# Side-chain changes in a nanobody modelled against YbaB

## Starting design

The starting design is a nanobody (VHH) modelled against a strand-and-loop surface of the nucleoid-associated protein YbaB from Mycobacteriaceae. Every structure and outcome described here is computed, not measured. Numbering is sequential along each chain, without an antibody scheme.

Target: MSEVDEVLRENLSPKALGVLQTARAVQAAGAELSDAVAAVREDACSPEGDVWACADGQGFLTALMIDDAAMSRYTVEELEDVISDALVDASGRGQAAGEAVLGKLDEKIKDLDLSSLDS

Starting nanobody: QVQLQESGGGLVQAGGSLRLSCAASGRTDSIFYMGWFRQAPGKEREFVAAINWIIGLTYDADSVKGRFAISRDNAKNTVYLQMNSLKPEDTAVYYCAARLNFKRDFTTENFDYWGQGTQVTVSS

Modelled complex:
Amino acid sequence: MSEVDEVLRENLSPKALGVLQTARAVQAAGAELSDAVAAVREDACSPEGDVWACADGQGFLTALMIDDAAMSRYTVEELEDVISDALVDASGRGQAAGEAVLGKLDEKIKDLDLSSLDS
Amino acid sequence: QVQLQESGGGLVQAGGSLRLSCAASGRTDSIFYMGWFRQAPGKEREFVAAINWIIGLTYDADSVKGRFAISRDNAKNTVYLQMNSLKPEDTAVYYCAARLNFKRDFTTENFDYWGQGTQVTVSS
Repeated sequence: MSEVDEVLRENLSPKALGVLQTARAVQAAGAELSDAVAAVREDACSPEGDVWACADGQGFLTALMIDDAAMSRYTVEELEDVISDALVDASGRGQAAGEAVLGKLDEKIKDLDLSSLDS
Repeated sequence: QVQLQESGGGLVQAGGSLRLSCAASGRTDSIFYMGWFRQAPGKEREFVAAINWIIGLTYDADSVKGRFAISRDNAKNTVYLQMNSLKPEDTAVYYCAARLNFKRDFTTENFDYWGQGTQVTVSS
């Protein structure tokens, strides 16, 4: 328990302290959720198995692998398309998984007693 | 070019735990996925779990999700299968396998190298 917490407990009404504690619980849940979204990894692969991409829960690229055989298999324009398709697929999968994590936040907030914020 | 050696199998009571190990040797720098399959008597070999060797991303069969966990130790070129809450239905020969291709279709036909297998027996 921090020094700030001790001072607030000693100086706030029970109602005001309840509101503060609820707000802190919501903040902590949000931080956990942000970390969980950032930890999401979803991947996708090209049809030939020679390009692989991975994205996080916001859909940002975290890894890209291109097999040496791809350089001789494709023209430059074909390789661009194959890479782009893998990135879009991985990004879409990452965003979908991140949205699922956000759905868990909705459930967690419903467990908090927000009635202390109403009155 | 890649040799795989499983260990850690044995007899265990239902509800118990067991950890399998698979040591890889040879041309291990070309491996993209490592995985575990199992084959019960009279059944086809089936996928259990895989790990992306590069970033550690894991994939589990639905039948073992939540009970088994695959992990790796890159310094030892070794993959592990932690098996918890074991059931008699988990009794099988467990095989380590390696795949060089990036595709996620984890079927027997798509893995390139195989170990000899280790027996896991779960008594009721």

The binder's F32 (CDR1) and I55 (CDR2) rest against target W52, with I55 also reaching C54. Binder L57 lies against target R41 and D43, and Y59 hydrogen-bonds to D43. In CDR3, N101, F102 and K103 gather around the target's G49 loop, while R104 forms a salt bridge with target D43 near the like-charged R93.

Each candidate is made from, and compared with, the best design so far. Changes always refer to binder residues.

## F102L

With F102L, predicted affinity falls sharply. The original F102 makes a backbone hydrogen bond with target G49 and contacts G49 through W52 and M65 through D67. Leucine is hydrophobic but smaller, and may cover this broad patch less well. The candidate has no reliable placement, and F102 stays.

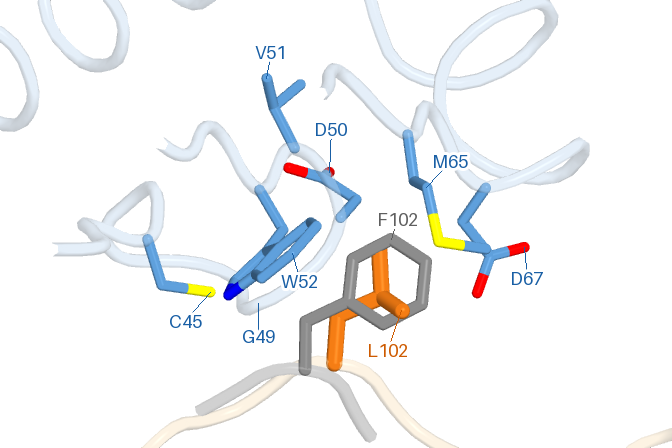
F102L near target G49, W52 and M65, with the old side chain gray, the new one orange and target residues blue. These views use one predicted model apiece and draw its polar contacts as dashes; the description keeps to bonds found in a majority of the models.

## K103S

K103S comes out ahead in the prediction. In CDR3, K103 hydrogen-bonds to the backbone of target P47 and leans on G49, whereas serine only grazes C45 and G49. The contacts do not explain the gain, though a short side chain may fit more easily beside this loop. S103 is carried forward.

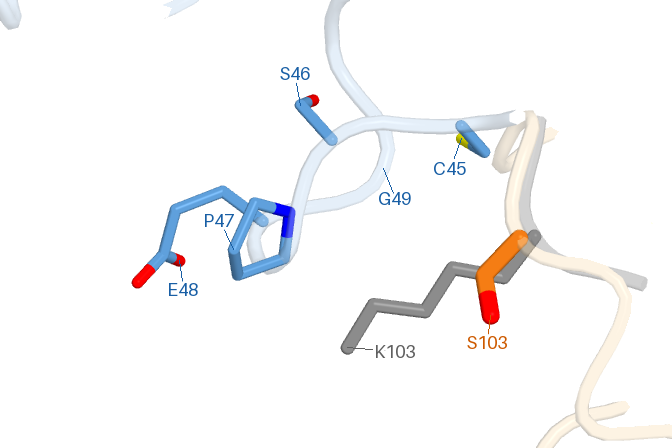
K103S beside target C45, P47 and G49.

## N52S, I55F, L57V and N101R

Together, N52S, I55F, L57V and N101R put the candidate far behind in the prediction. They alter the CDR2 residues facing target R41, D43, W52 and C54, and replace an asparagine that now hydrogen-bonds to the backbone of target E48 and G49. No dependable pose emerges, no single change can be blamed, and none is kept.

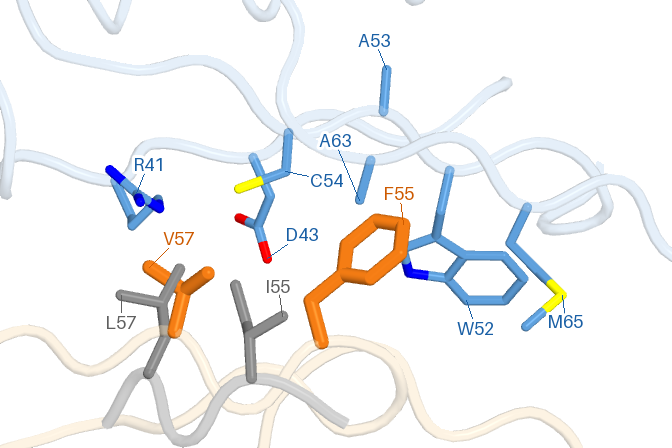
I55F and L57V with target R41, D43, W52 and C54.

## N52S and I55F

Predicted affinity also drops steeply with just N52S and I55F, so this pair suffices for a large loss. Binder N52 lightly touches target D43 and W52, and I55 sits against W52 and C54. A phenyl ring may crowd that site, or serine may support CDR2 less well, but the pose is too uncertain to tell. Both are dropped.

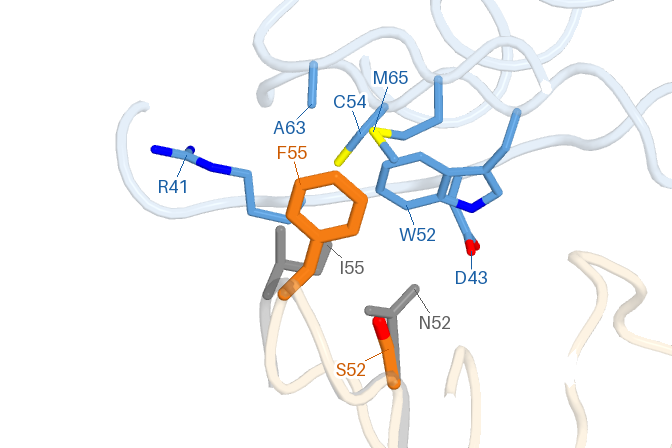
I55F and N52S, laid onto the earlier design's pose, near target D43, W52 and C54.

## F102L with S103 present

F102L, now alongside S103, comes out behind in the prediction. Leucine retains the backbone bond to target G49 and the contacts through W52 and with M65, but loses I66 and D67. Binder N101 also loses its bond to target E48, although Y59 and R104 settle against D43. Shorter reach in this arrangement plausibly explains the loss, and F102 remains.

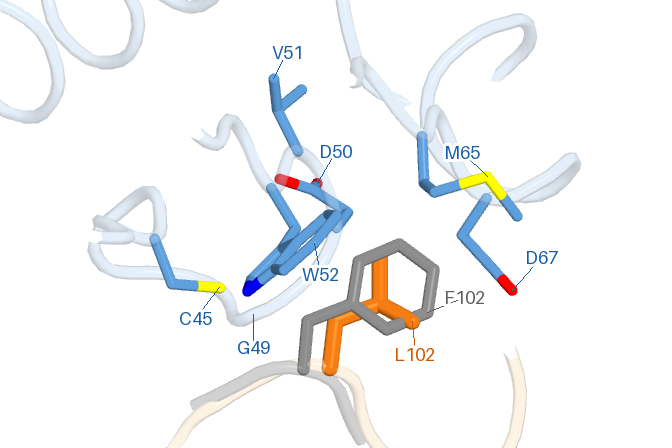
F102L with target G49, W52, M65 and D67.

## N52D, L57F, Y59S and R104F

A large fall in predicted affinity follows N52D, L57F, Y59S and R104F. All four original residues touch target D43. The changes remove Y59's hydrogen-bonding phenol and R104's positive charge, add a ring at 57 and introduce a negative charge at 52. This probably suits an acidic site poorly, though no credible pose is available to show it. The set is discarded.

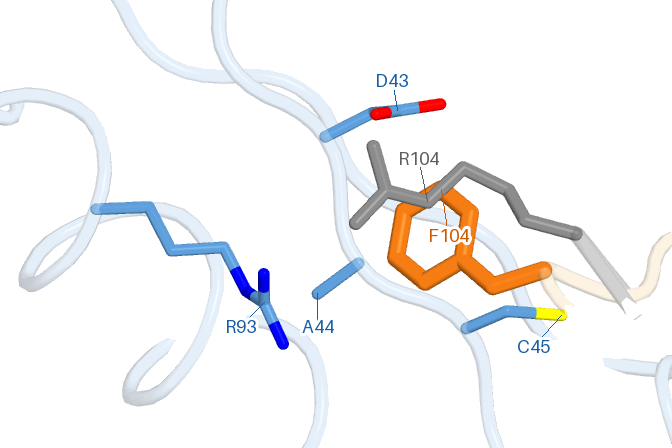
R104F, laid onto the earlier design's pose, near target D43 and R93.

## F32W, Y33N, N101L and F102Y

The candidate with F32W, Y33N, N101L and F102Y falls well behind in the prediction. Both phenylalanines against target W52 become larger, more polar aromatics. Binder Y33, which brushes D43 and W52, loses its ring, and leucine at 101 offers no side-chain hydrogen bonds to the target loop. Without a trustworthy pose these effects cannot be separated, and none of the changes is retained.

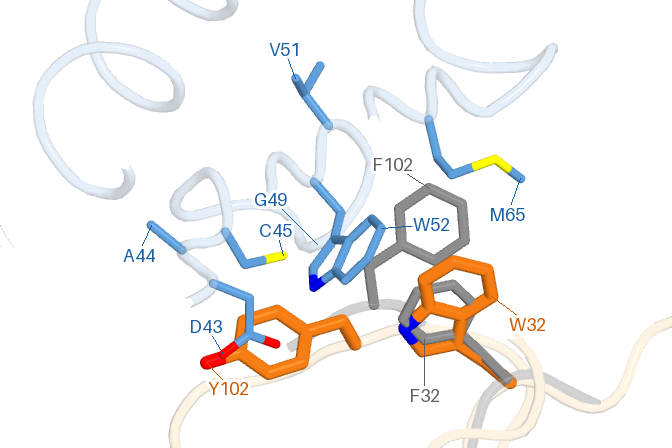
F102Y and F32W, laid onto the earlier design's pose, near target G49, W52 and M65.

## Y59H

Y59H lowers predicted affinity. Tyrosine hydrogen-bonds to target D43, whereas the shorter histidine only skims it. Binder Y33 gains a hydrogen bond to D43, and R104 gains one to its backbone, but these apparently do not compensate. The reach of the tyrosine hydroxyl seems useful, and Y59 stays.

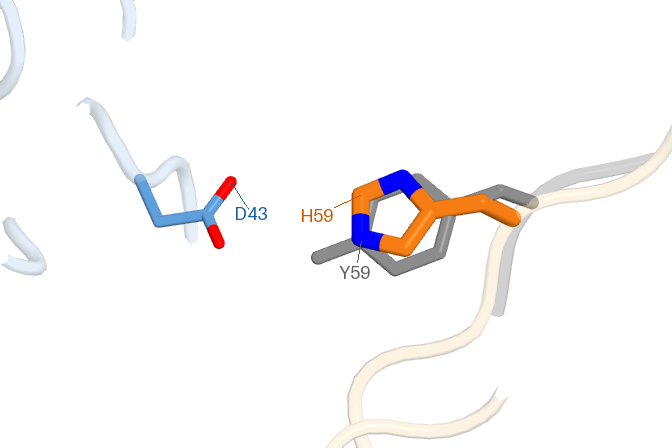
Y59H beside target D43.

## N52R, Y59F, N101L and F102S

Combining N52R, Y59F, N101L and F102S leaves the candidate far behind in the prediction, with its position unresolved. The changes remove polar groups that bond to target D43 and the G49 loop, strip away the ring against W52 and M65, and put a long cation at binder position 52. Any of these could contribute, and all are set aside.

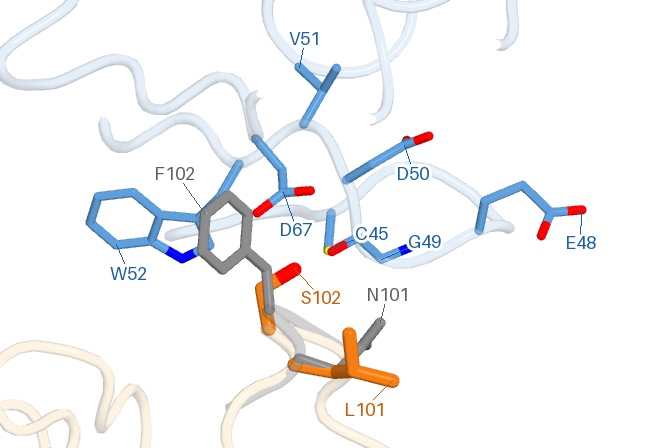
F102S and N101L, laid onto the earlier design's pose, near target E48, G49 and W52.

## F32I

F32I alone makes predicted affinity fall sharply. The CDR1 phenylalanine lies against target W52, and with isoleucine no convincing complex forms. A flat phenyl ring probably matches the tryptophan, or supports the binder's loops, better than a branched aliphatic group. F32 is kept.

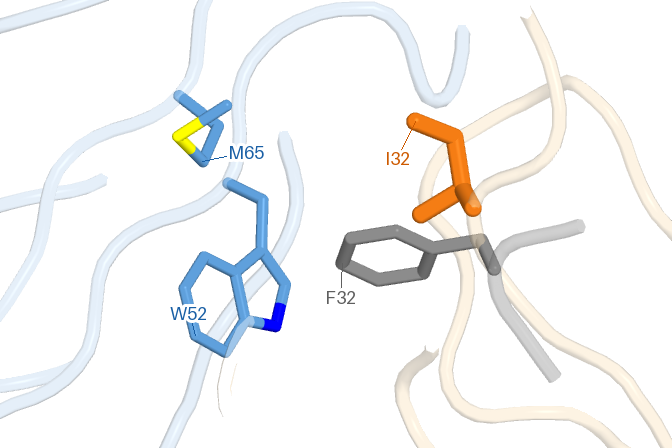
F32I near target W52 and M65.

## Y33I, N52D, F102M and S103D

With Y33I, N52D, F102M and S103D, the prediction places the candidate far behind. Two rings near target W52 are lost, and aspartates replace residues that lightly touch target D43 and the G49 loop. Repulsion from D43, E48 or D50 is plausible, but the placement is too doubtful to establish a cause. Nothing is carried forward.

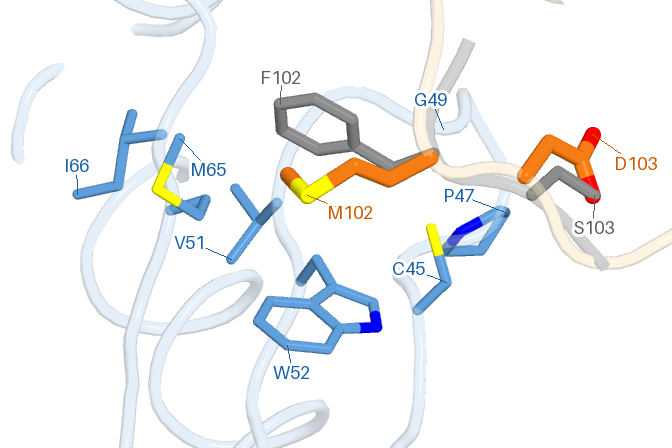
F102M and S103D, laid onto the earlier design's pose, near target P47, G49, W52 and M65.

## F32M and F102Y

Predicted affinity is much lower with F32M and F102Y, and no clear pose is found. Both original rings contact target W52. Flexible methionine at 32 echoes the loss of the ring in F32I, while tyrosine at 102 adds a hydroxyl that may be hard to accommodate. Either could be responsible, and both phenylalanines remain.

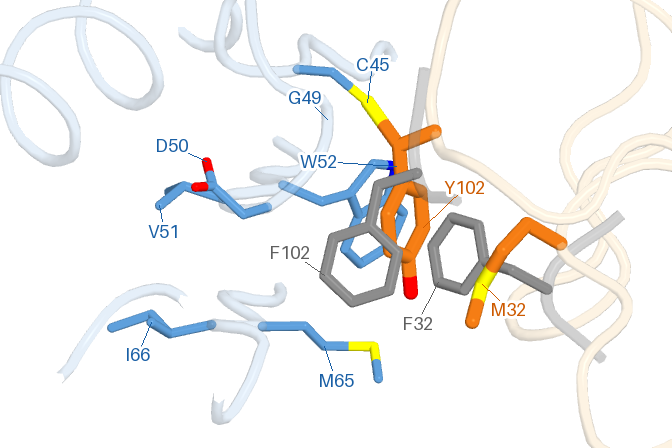
F102Y and F32M with target G49, W52 and M65.

## I55V and R99A

I55V with R99A comes out ahead in the prediction. The smaller valine keeps contact with target W52 but gives up C54, and position 99 in CDR3 has no persistent target contact before or after. Binder Y59 and R104 now press against D43, while N101 loosens from the E48–G49 loop. A subtle repositioning may underlie the gain, which cannot be assigned to either change. Both are carried forward.

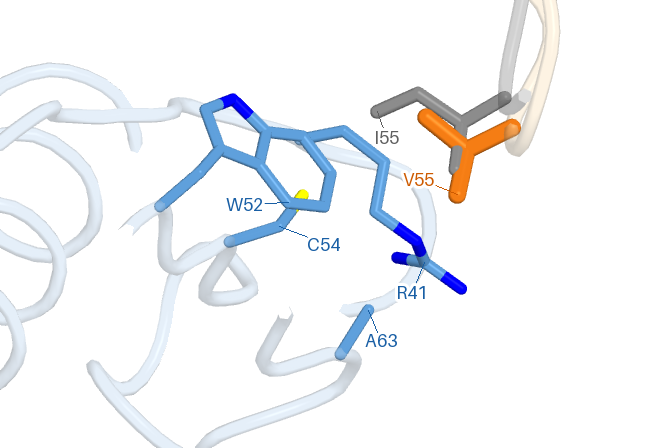
I55V with target R41, W52 and C54.

## N52Y and N101Q

N52Y and N101Q bring a steep decline in predicted affinity. Both asparagines make only glancing contacts, N52 with target D43 and W52, and N101 with G49. Larger side chains may crowd the interface or disturb the loops, but no reliable pose shows which. Neither change is adopted.

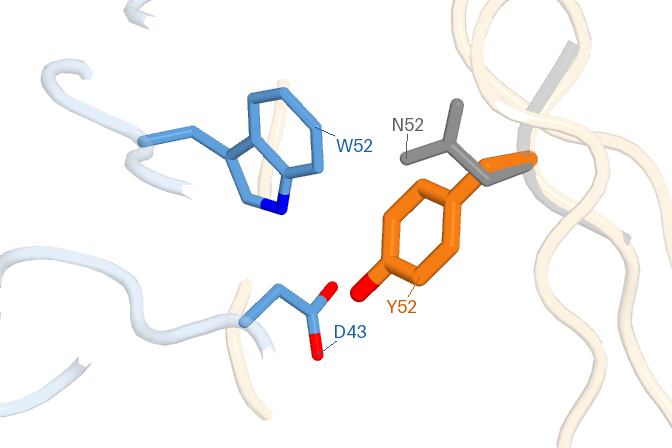
N52Y, laid onto the earlier design's pose, near target D43 and W52.

## I54L, L57K, N101G and F102L

Predicted affinity rises with I54L, L57K, N101G and F102L. Binder position 54, previously without steady contact, now meets target W52 and M65. K57 keeps the D43 contact and trades R41 for a salt bridge with E42, while G101 makes no lasting contact. L102 loses target G49 and V51, including the backbone bond, but holds D50, W52 and M65 through D67. Binder V55 gains target R41 and C54, and R104 gains A44.

Because F102L alone twice lowers predicted affinity, its accompanying changes may offset it or let leucine sit differently. No one change can be credited, and all four are kept.

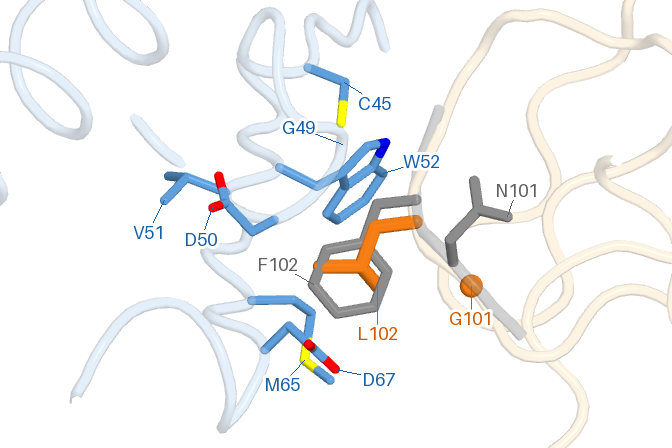
F102L and N101G with target G49, D50, W52 and M65.

## Resulting design

The best design overall carries I54L, I55V, L57K, R99A, N101G, F102L and K103S. It comes out far ahead of the start in the prediction, with moderate confidence in its interface.

Final nanobody: QVQLQESGGGLVQAGGSLRLSCAASGRTDSIFYMGWFRQAPGKEREFVAAINWLVGKTYDADSVKGRFAISRDNAKNTVYLQMNSLKPEDTAVYYCAAALGLSRDFTTENFDYWGQGTQVTVSS

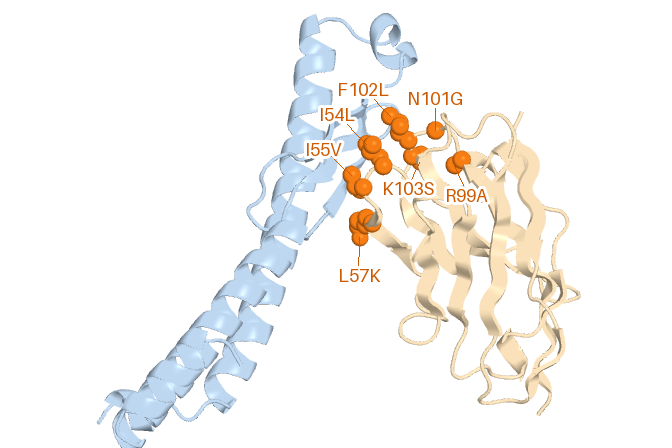
The whole final complex, with the target pale blue, the binder pale orange and side chains that differ from the start as orange spheres.

## What the predictions favor

The predictions favor hydrophobic cover over target W52 and M65, supplied by binder F32, L54, V55 and L102. Phenylalanine is preferred to isoleucine at 32. Position 102 favors phenylalanine when changed alone, with leucine succeeding only alongside other changes.

At the acidic E42–D43 stretch, the favored design offers positive charges and a hydrogen-bond donor: K57 pairs with E42, and Y59 and R104 engage D43. Of these, only Y59 is tested alone. Beside the target's G49 loop, serine is favored over lysine at 103.

The predictions argue against losing the ring at 32 or shortening Y59. They also suggest caution over bulk at 55, added negative charge near the acidic residues and any replacement of binder N52, although these appear only within combinations that lower predicted affinity.